# Side-chain swaps in a minibinder for the resolvase RecU

## The target and its site

The target was a viral RecU, an enzyme of the class that cuts four-way DNA intermediates known as Holliday junctions. Its site was largely helical, with flanking strands and a loop, and combined aromatic side chains with charged and polar ones. The starting binder had 65 residues and met the site through its helices 1 and 3. All structures and binding outcomes described here were computed, and none was measured.

Target sequence: MINYANRGKFLETVINNTNKIYKMKGVAIIDKIATPINYNKKGKSAFYEAKSTVDFVGCLNEGRMIAFDTKQTKQKSLRFANIGRHQEEYLRNISKLGGIAFFLVYFEAVNKYYRISINDYMYFKNNTGRKSIPIKFFEDNITEVRSKEGYPVHYLDGL

Starting binder: QDSEDEAEDLAFDLASAGAGENMSPKKLLKLLKKAMKKKGIDADFTEESVEKLAKALRYFRRKRQ

Structure prediction before any mutation:
């Protein structure tokens, strides 16, 4: 039984396992960006600095840059308050350079994964006046990411 | 979910349905206020706020790929 203290690590584990298979099959090299560690003024304890990038970056075929953040929620919506401005800015800049930039969203309530591009995310955020993207939007407009071809979560499908 | 979430979901559903029918923002707001009153939901929407939502949903409707 997975205790509740480890729930946030489930998605990361699934993605790390998927990334290993992408590497093994020569499809992509995708690595997690480590969160910087610092020490307090006394040098006695470690703490994490605010992350200024995203969770994962990598390279696909033909040298295509990929960058994405993962989001997991128990709610039936993706709340903007749970997404940092720095992550948005990083992903927008990657997209402007021609890279592939997105959020990989896991909705626990329905056990479904969605890949939403940074451009679609920002358009919805900036043009709807809402505080969140409801799961119905994902169901209607965003292709579900599925387990297939031996990948636990084939989030590169269709790229 | 709390009353504000219910109001936002109701607004999304009505605007999504109205996007397929090119419904005016004024009509959308009227329908939304009626639906909120029937459900006992207390939330504020303006003609401008529902217009923004409706316009955005029409954009995605056209873009679907």
């Amino acid at each position: 039984m997975i205790n509740y203290a480890n729930r946030g690590k489930f998605l990361e584990t699934v993605i790390n396992n998927t990334n290993k298979i992408y590497k093994m099959k020569g499809v992509a090299i995708i690595d997690k960006i480590a969160t910087p560690i610092n020490y307090n003024k006394k040098g006695k304890s470690a703490f994490y600095e605010a992350k200024s990038t995203v969770d994962f970056v990598g390279c696909l075929n033909e040298g295509r840059m990929i960058a994405f953040d993962t989001k997991q929620t128990k709610q039936k919506s993706l709340r903007f308050a749970n997404i940092g401005r720095h992550q948005e800015e990083y992903l927008r800049n990657i997209s402007k350079l021609g890279g592939i930039a997105f959020f990989l969203v896991y909705f626990e309530a329905v056990n479904k994964y969605y890949r939403i591009s940074i451009n679609d995310y920002m358009y919805f955020k900036n043009n709807t006046g809402r505080k969140s993207i409801p799961i119905k939007f994902f169901e209607d407009n965003i292709t579900e990411v599925r387990s297939k071809e031996g990948y636990p979560v084939h989030y590169l499908d269709g790229l | 979910q709390d009353s504000e979430d219910e109001a936002e979901d109701l607004a999304f559903d009505l605007a999504s349905a109205g996007a397929g029918e090119n419904m005016s923002p004024k009509k959308l707001l009227k329908l939304l206020k009626k639906a909120m009153k029937k459900k006992g939901i207390d939330a504020d929407f303006t003609e401008e706020s529902v217009e923004k939502l409706a316009k955005a949903l029409r954009y995605f409707r056209r873009k679907r790929q």

On helix 1, binder E4, D5 and E8 formed salt bridges with target K131, R79 and R130, respectively, while F12 lay against target F124, P134, K136 and F137. Helix 3 ran from binder K52 and L53, beside target N127 and T128, to binder K63 and R64, beside target D120, D140 and N141. Below, residues numbered up to 65 belong to the binder and higher numbers to the target. Each design was built on and compared with the reference, the best design up to that point.

## Contacts around target N127, T128 and K136

The first design combined L53A+A56L+R61Q on helix 3. L53 had rested on target T128 and A56 on N127, while R61 had no lasting contact. The predicted effect on binding was a large reduction. L56 reached F124, N127 and F137, but A53 lost T128 and Q61 stayed uninvolved. The binder moved, and F12 came away from P134 and K136. Crowding at 56 or lost support at 53 could each have contributed.

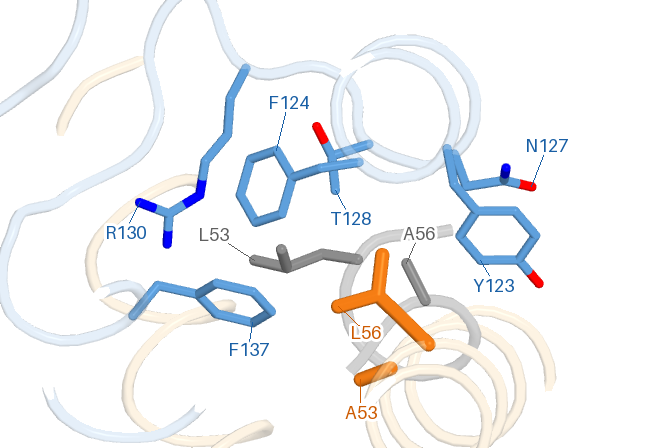
L53A and A56L near target F124, N127, T128 and F137, with old side chains in gray, new ones in orange and target residues in blue. The close-ups each come from a single predicted structure, whose polar contacts are dashed; some don't hold up in repeat predictions, and the text doesn't count them.

D13E lengthened a helix 1 acid that only grazed target K136. With this swap, recognition of the target was expected to continue about unaltered. E13 found no regular partner, consistent with a peripheral position. Target R130 exchanged its salt bridge to E8 for one to D9.

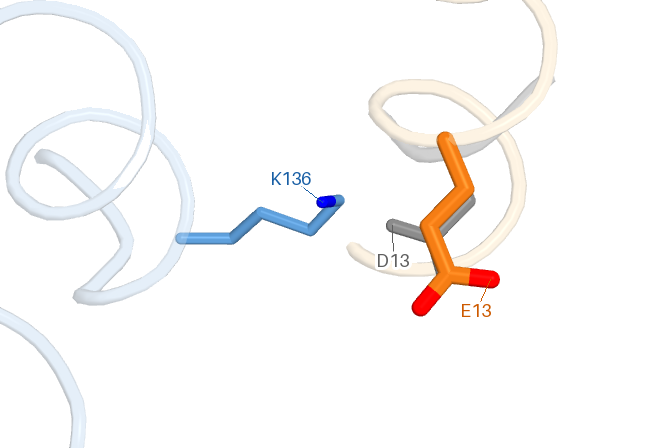
D13E beside target K136.

A56I placed a branched side chain where alanine had met target N127. The modeled complex suggested that it loosened binding. I56 touched Y123 and N127, but the binder shifted, E8 lost its backbone hydrogen bond to R130, and F12 left P134 and K136. D13 also approached the like-charged D140. Isoleucine may have been too large for this gap in the starting arrangement.

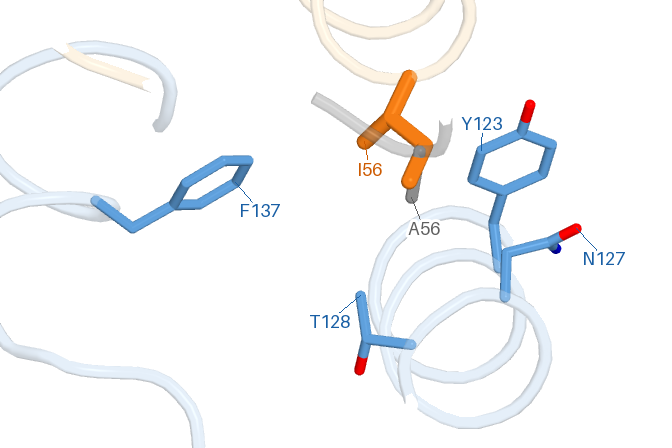
A56I among target Y123, N127, T128 and F137.

F12W enlarged the ring that lay against target F124, P134, K136 and F137. Predicted binding fell sharply. W12 kept the other partners but lost K136, and the R130 salt bridge again passed from E8 to D9. The fused rings of tryptophan probably suited this hollow less well than a single ring.

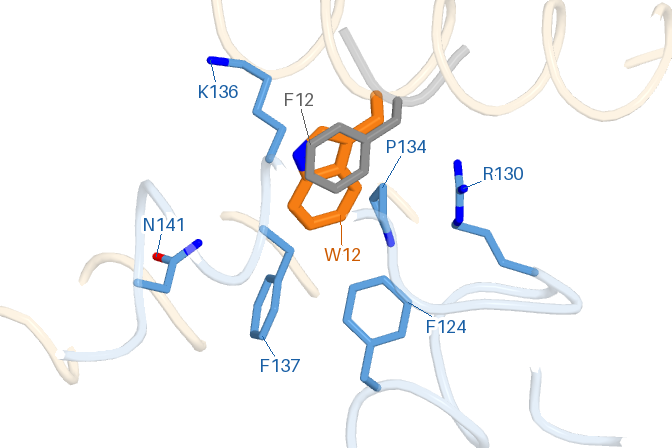
F12W with target F124, P134, K136 and F137.

L53V shortened the side chain resting on target T128. Recognition was expected to improve, and this design became the reference. V53 touched both T128 and R130. F12 also gained R130 and L57 gained F137, although A56 drew back from N127. A compact, branched group apparently let both helices settle more closely against the target.

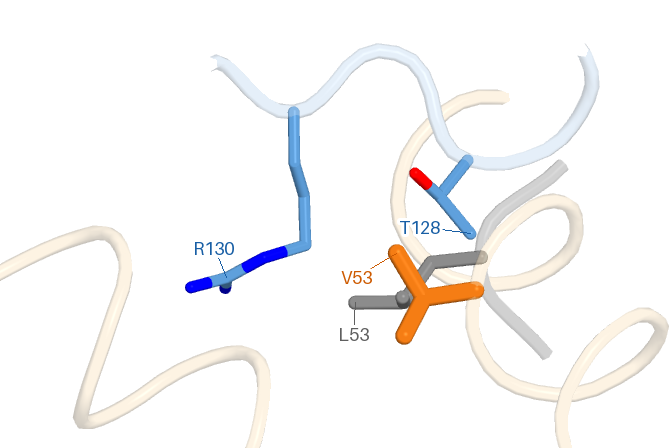
L53V beside target T128 and R130.

## The R130 edge and the binder core

E4Q+E8F removed two acids from helix 1. E4 no longer had a consistent partner in the reference, whereas E8 held target R130 by a salt bridge and a backbone hydrogen bond. The model indicated much looser binding. Q4 made no lasting contact, and F8 lay against F124, T128 and R130 without the polar bonds. The binder moved, and F12 lost F124, R130 and P134, suggesting that the new ring competed for its space.

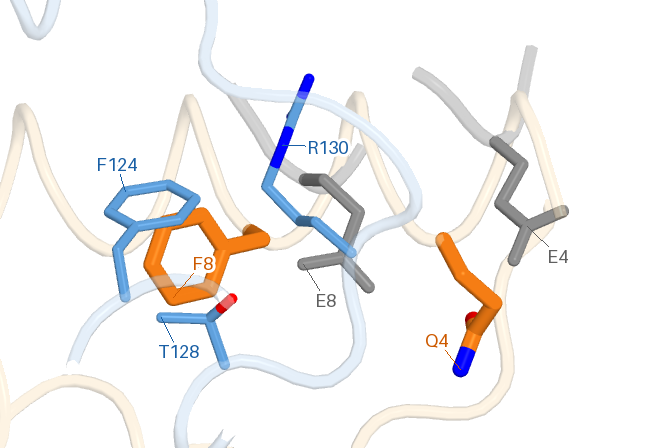
E4Q+E8F near target F124, T128 and R130, with the old binder superimposed on the new pose.

The next design carried E8D+S16A+A56V. E8 had been bonded to target R130, S16 had brushed K136 and D140, and A56 had only skimmed Y123, N127 and T128. The computed effect was a reduction in binding. V56 fitted against Y123, F124, N127 and T128, but A16 lost touch with the target and D8 scarcely reached R130. The shorter acid was a plausible cause, though it was not tested alone.

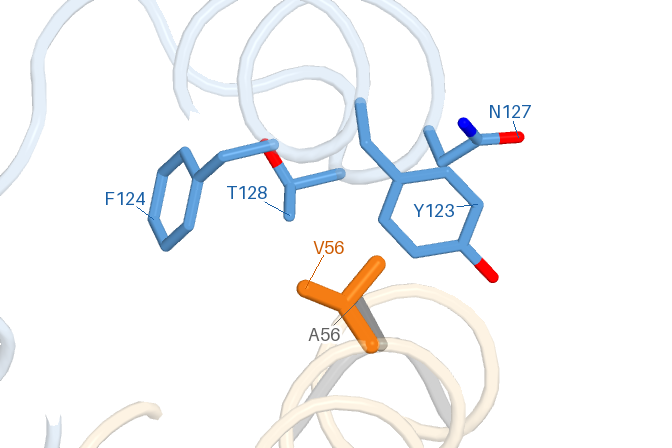
A56V among target Y123, F124, N127 and T128.

L57N+F60L altered the hydrophobic face of helix 3, where L57 had met target F137 and F60 had covered D120, Y123, F124 and F137. Recognition was predicted to deteriorate severely. No reliable placement of the binder emerged, so new contacts could not be assigned. A polar amide and a smaller, nonaromatic group would presumably cover the target's rings poorly.

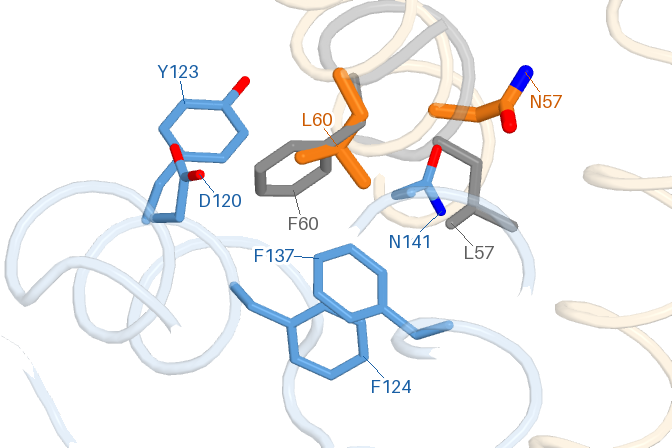
L57N+F60L near target D120, Y123, F124 and F137.

F45Y added a hydroxyl to a binder loop residue with no regular target contact. The modeled complex suggested weaker binding. Y45 also stayed clear of the target, so the contacts did not explain the result.

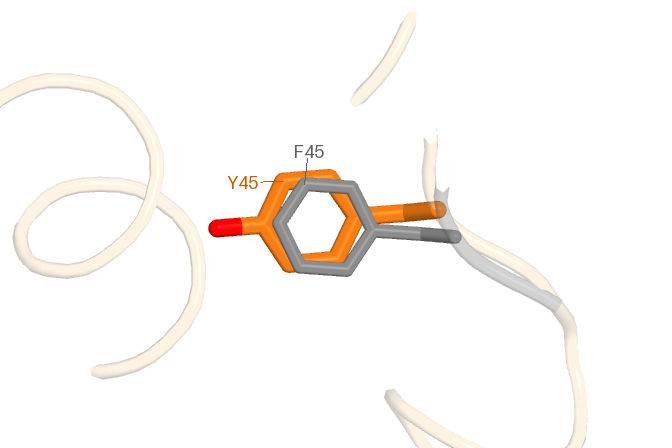
F45Y, with no target residue close enough to be drawn.

In E21K+A56V+Y59V, the original E21 lay outside the interface, A56 lightly touched target Y123, N127 and T128, and Y59 leaned on Y123. The predicted effect was an improvement, and all three swaps entered the reference. K21 remained uninvolved, V59 kept Y123, and V56 engaged Y123, F124, N127 and T128. F60 exchanged F124 for N141. Valine may have filled the gap at 56 without displacing the binder, but it had also appeared in a weaker design, and no single swap could be credited.

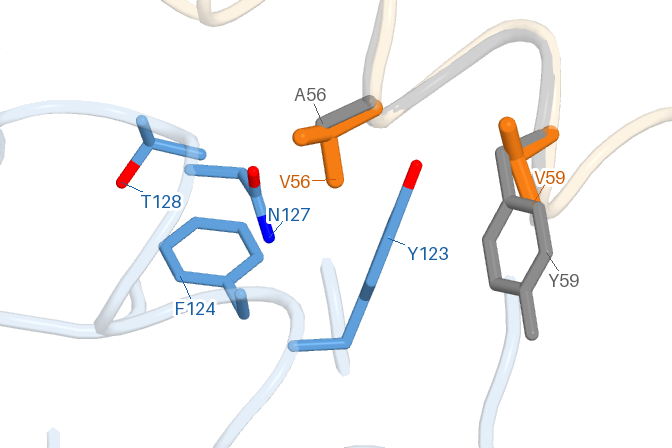
A56V and Y59V against target Y123, F124, N127 and T128.

E8S+L57E+F60W changed the partner of target R130, the leucine on F137, and the ring against D120, Y123, F137 and N141. Recognition was expected to decline steeply. S8 formed a hydrogen bond to R130 but no salt bridge, E57 lost F137, and W60 extended to I142. The binder shifted, D5 left R79 for R130, and F12 lost R130 and P134. Removing a charge beside arginine and adding one beside an aromatic ring were both plausible costs.

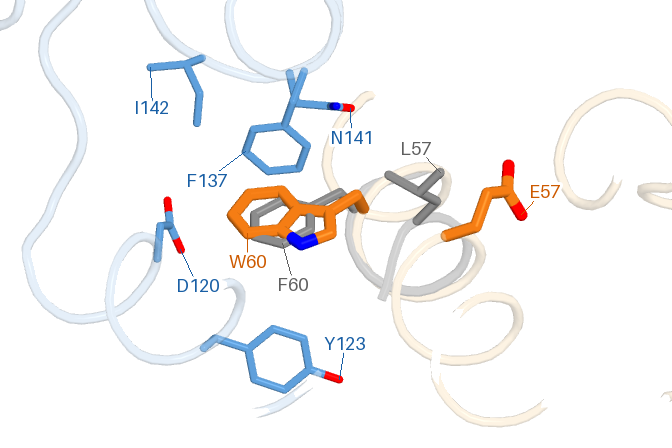
L57E and F60W near target D120, Y123, F137, N141 and I142.

## The polar rim, aromatic hollow and binder loop

E4Y+R64D replaced the unengaged E4 along with R64, which had hydrogen-bonded to target N141 and the backbone of D140. The model pointed to far looser binding. It gave no dependable arrangement of the complex. Aspartate could not donate arginine's hydrogen bonds and might have been repelled by D140, although a contribution from Y4 was not excluded.

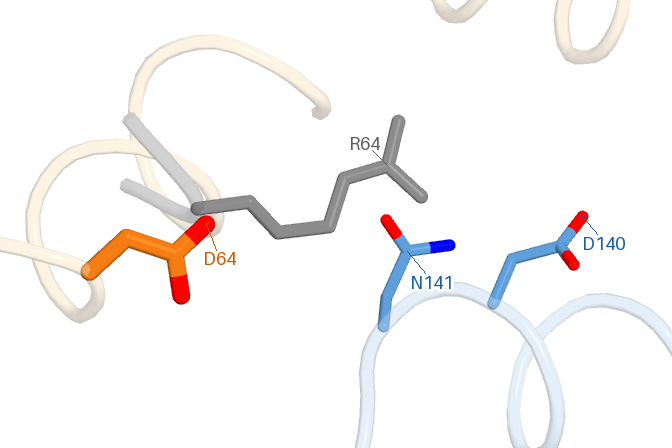
R64D beside target D140 and N141.

D5T+F12W+S16D lay entirely on helix 1. D5 had paired with target R79, F12 had contacted F124, R130, P134, K136 and F137, and S16 had grazed K136 and D140. The computed effect was a large reduction. T5 kept only a hydrogen bond to R79, and W12 again lost K136. D16 formed a salt bridge with K136 but sat close to the like-charged D140, while V56 lost F124 and L57 lost F137. Tryptophan's earlier result made it a likely contributor.

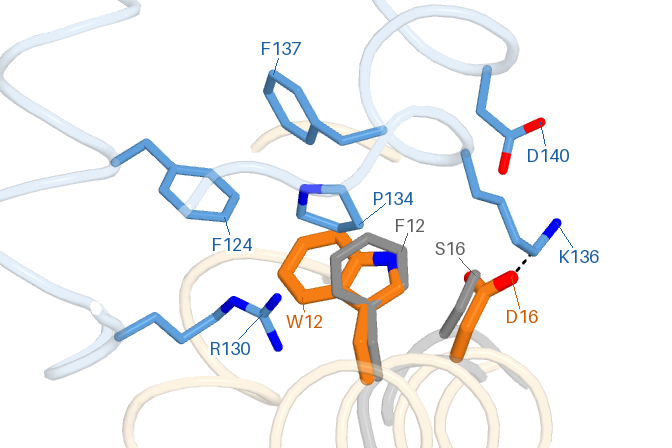
F12W and S16D near target F124, P134, K136, F137 and D140.

S16D+V59W+R64M changed the serine near target K136 and D140, the valine on Y123, and the arginine bonded to D140 and N141. Recognition was predicted to worsen greatly. D16 had no stable partner, W59 touched Y123 and hydrogen-bonded to D120, and M64 merely rested on N141. The binder moved, breaking the D5 salt bridge to R79 and the E8 backbone bond to R130. Loss of the hydrogen bonds at 64 may have released that end of helix 3.

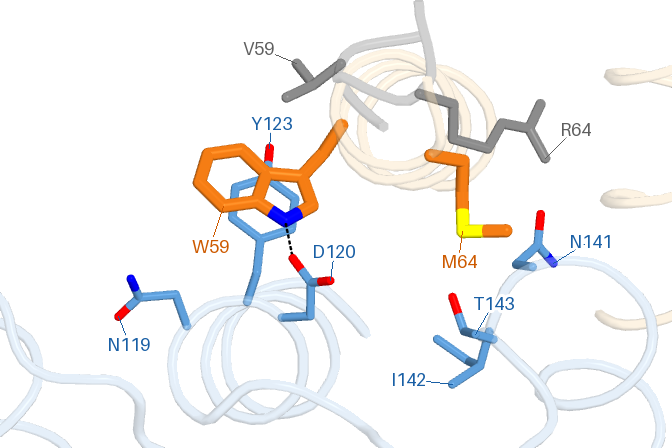
V59W and R64M near target D120, Y123 and N141, with the old binder superimposed on the new pose.

F12Y+K63R modified the ring against target F124, R130, P134, K136 and F137, and the lysine paired with D120. The modeled complex suggested tighter binding, and the design became the reference. Y12 retained all of those partners and added a hydrogen bond to the F137 backbone, while R63 preserved the salt bridge. The added bond offered a likely explanation, but the swaps were not separated.

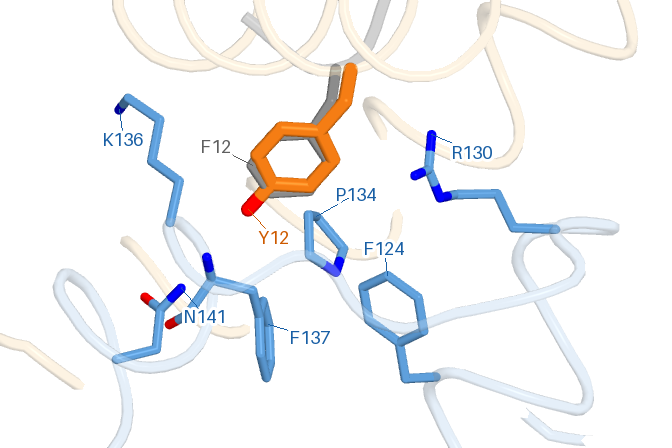
F12Y among target F124, R130, P134, K136 and F137.

F45Y, at the loop position away from the target, was then applied to this reference. The predicted effect was again a reduction. Y45 made no lasting contact, leaving the cause unresolved, though an effect on the binder's own fold was possible.

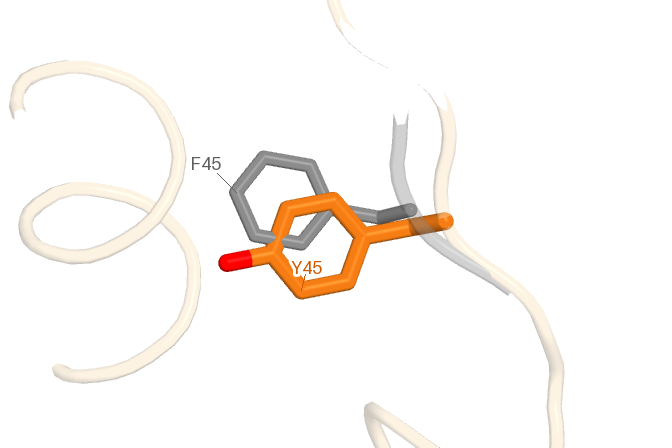
F45Y, shown without target residues because none lies close enough.

## What the target asks of a binder

The best design carried F12Y+E21K+L53V+A56V+Y59V+K63R. It was predicted to bind far better than the starting binder, with a confidently modeled interface.

Final binder: QDSEDEAEDLAYDLASAGAGKNMSPKKLLKLLKKAMKKKGIDADFTEESVEKVAKVLRVFRRRRQ

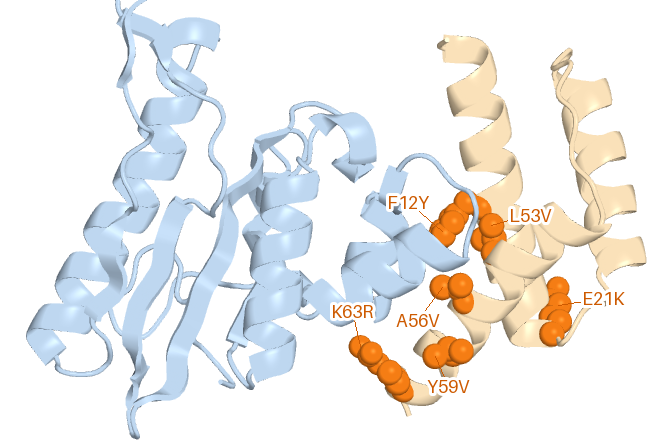
The final complex, with the target in pale blue, the binder in pale orange and side chains that differ from the start as orange spheres.

The predictions favored a hydrophobic center on the target's Y123, F124 and F137. Binder position 12 suited a single aromatic ring, with tyrosine also able to bond to the target backbone, and L57 and F60 completed the cover. Compact valines at 53, 56 and 59 fitted along target Y123 to R130, although only V53 was shown to help on its own. Around this center, the favored designs matched the target's polar groups: D5 with R79, the full reach of E8 with R130, a positive residue at 63 with D120, and R64 with N141 and the D140 backbone.

The predictions argued against tryptophan at 12, isoleucine at 56 and tyrosine at 45, each tested alone. With less certainty, because the swaps came in combinations, they also disfavored leucine at 56, polar residues at 57, aspartate at 16, and replacement of D5, E8, F60 or R64. Added bulk that made new local contacts often came with a displaced binder, so the models favored side chains that filled the available space while leaving both helices seated.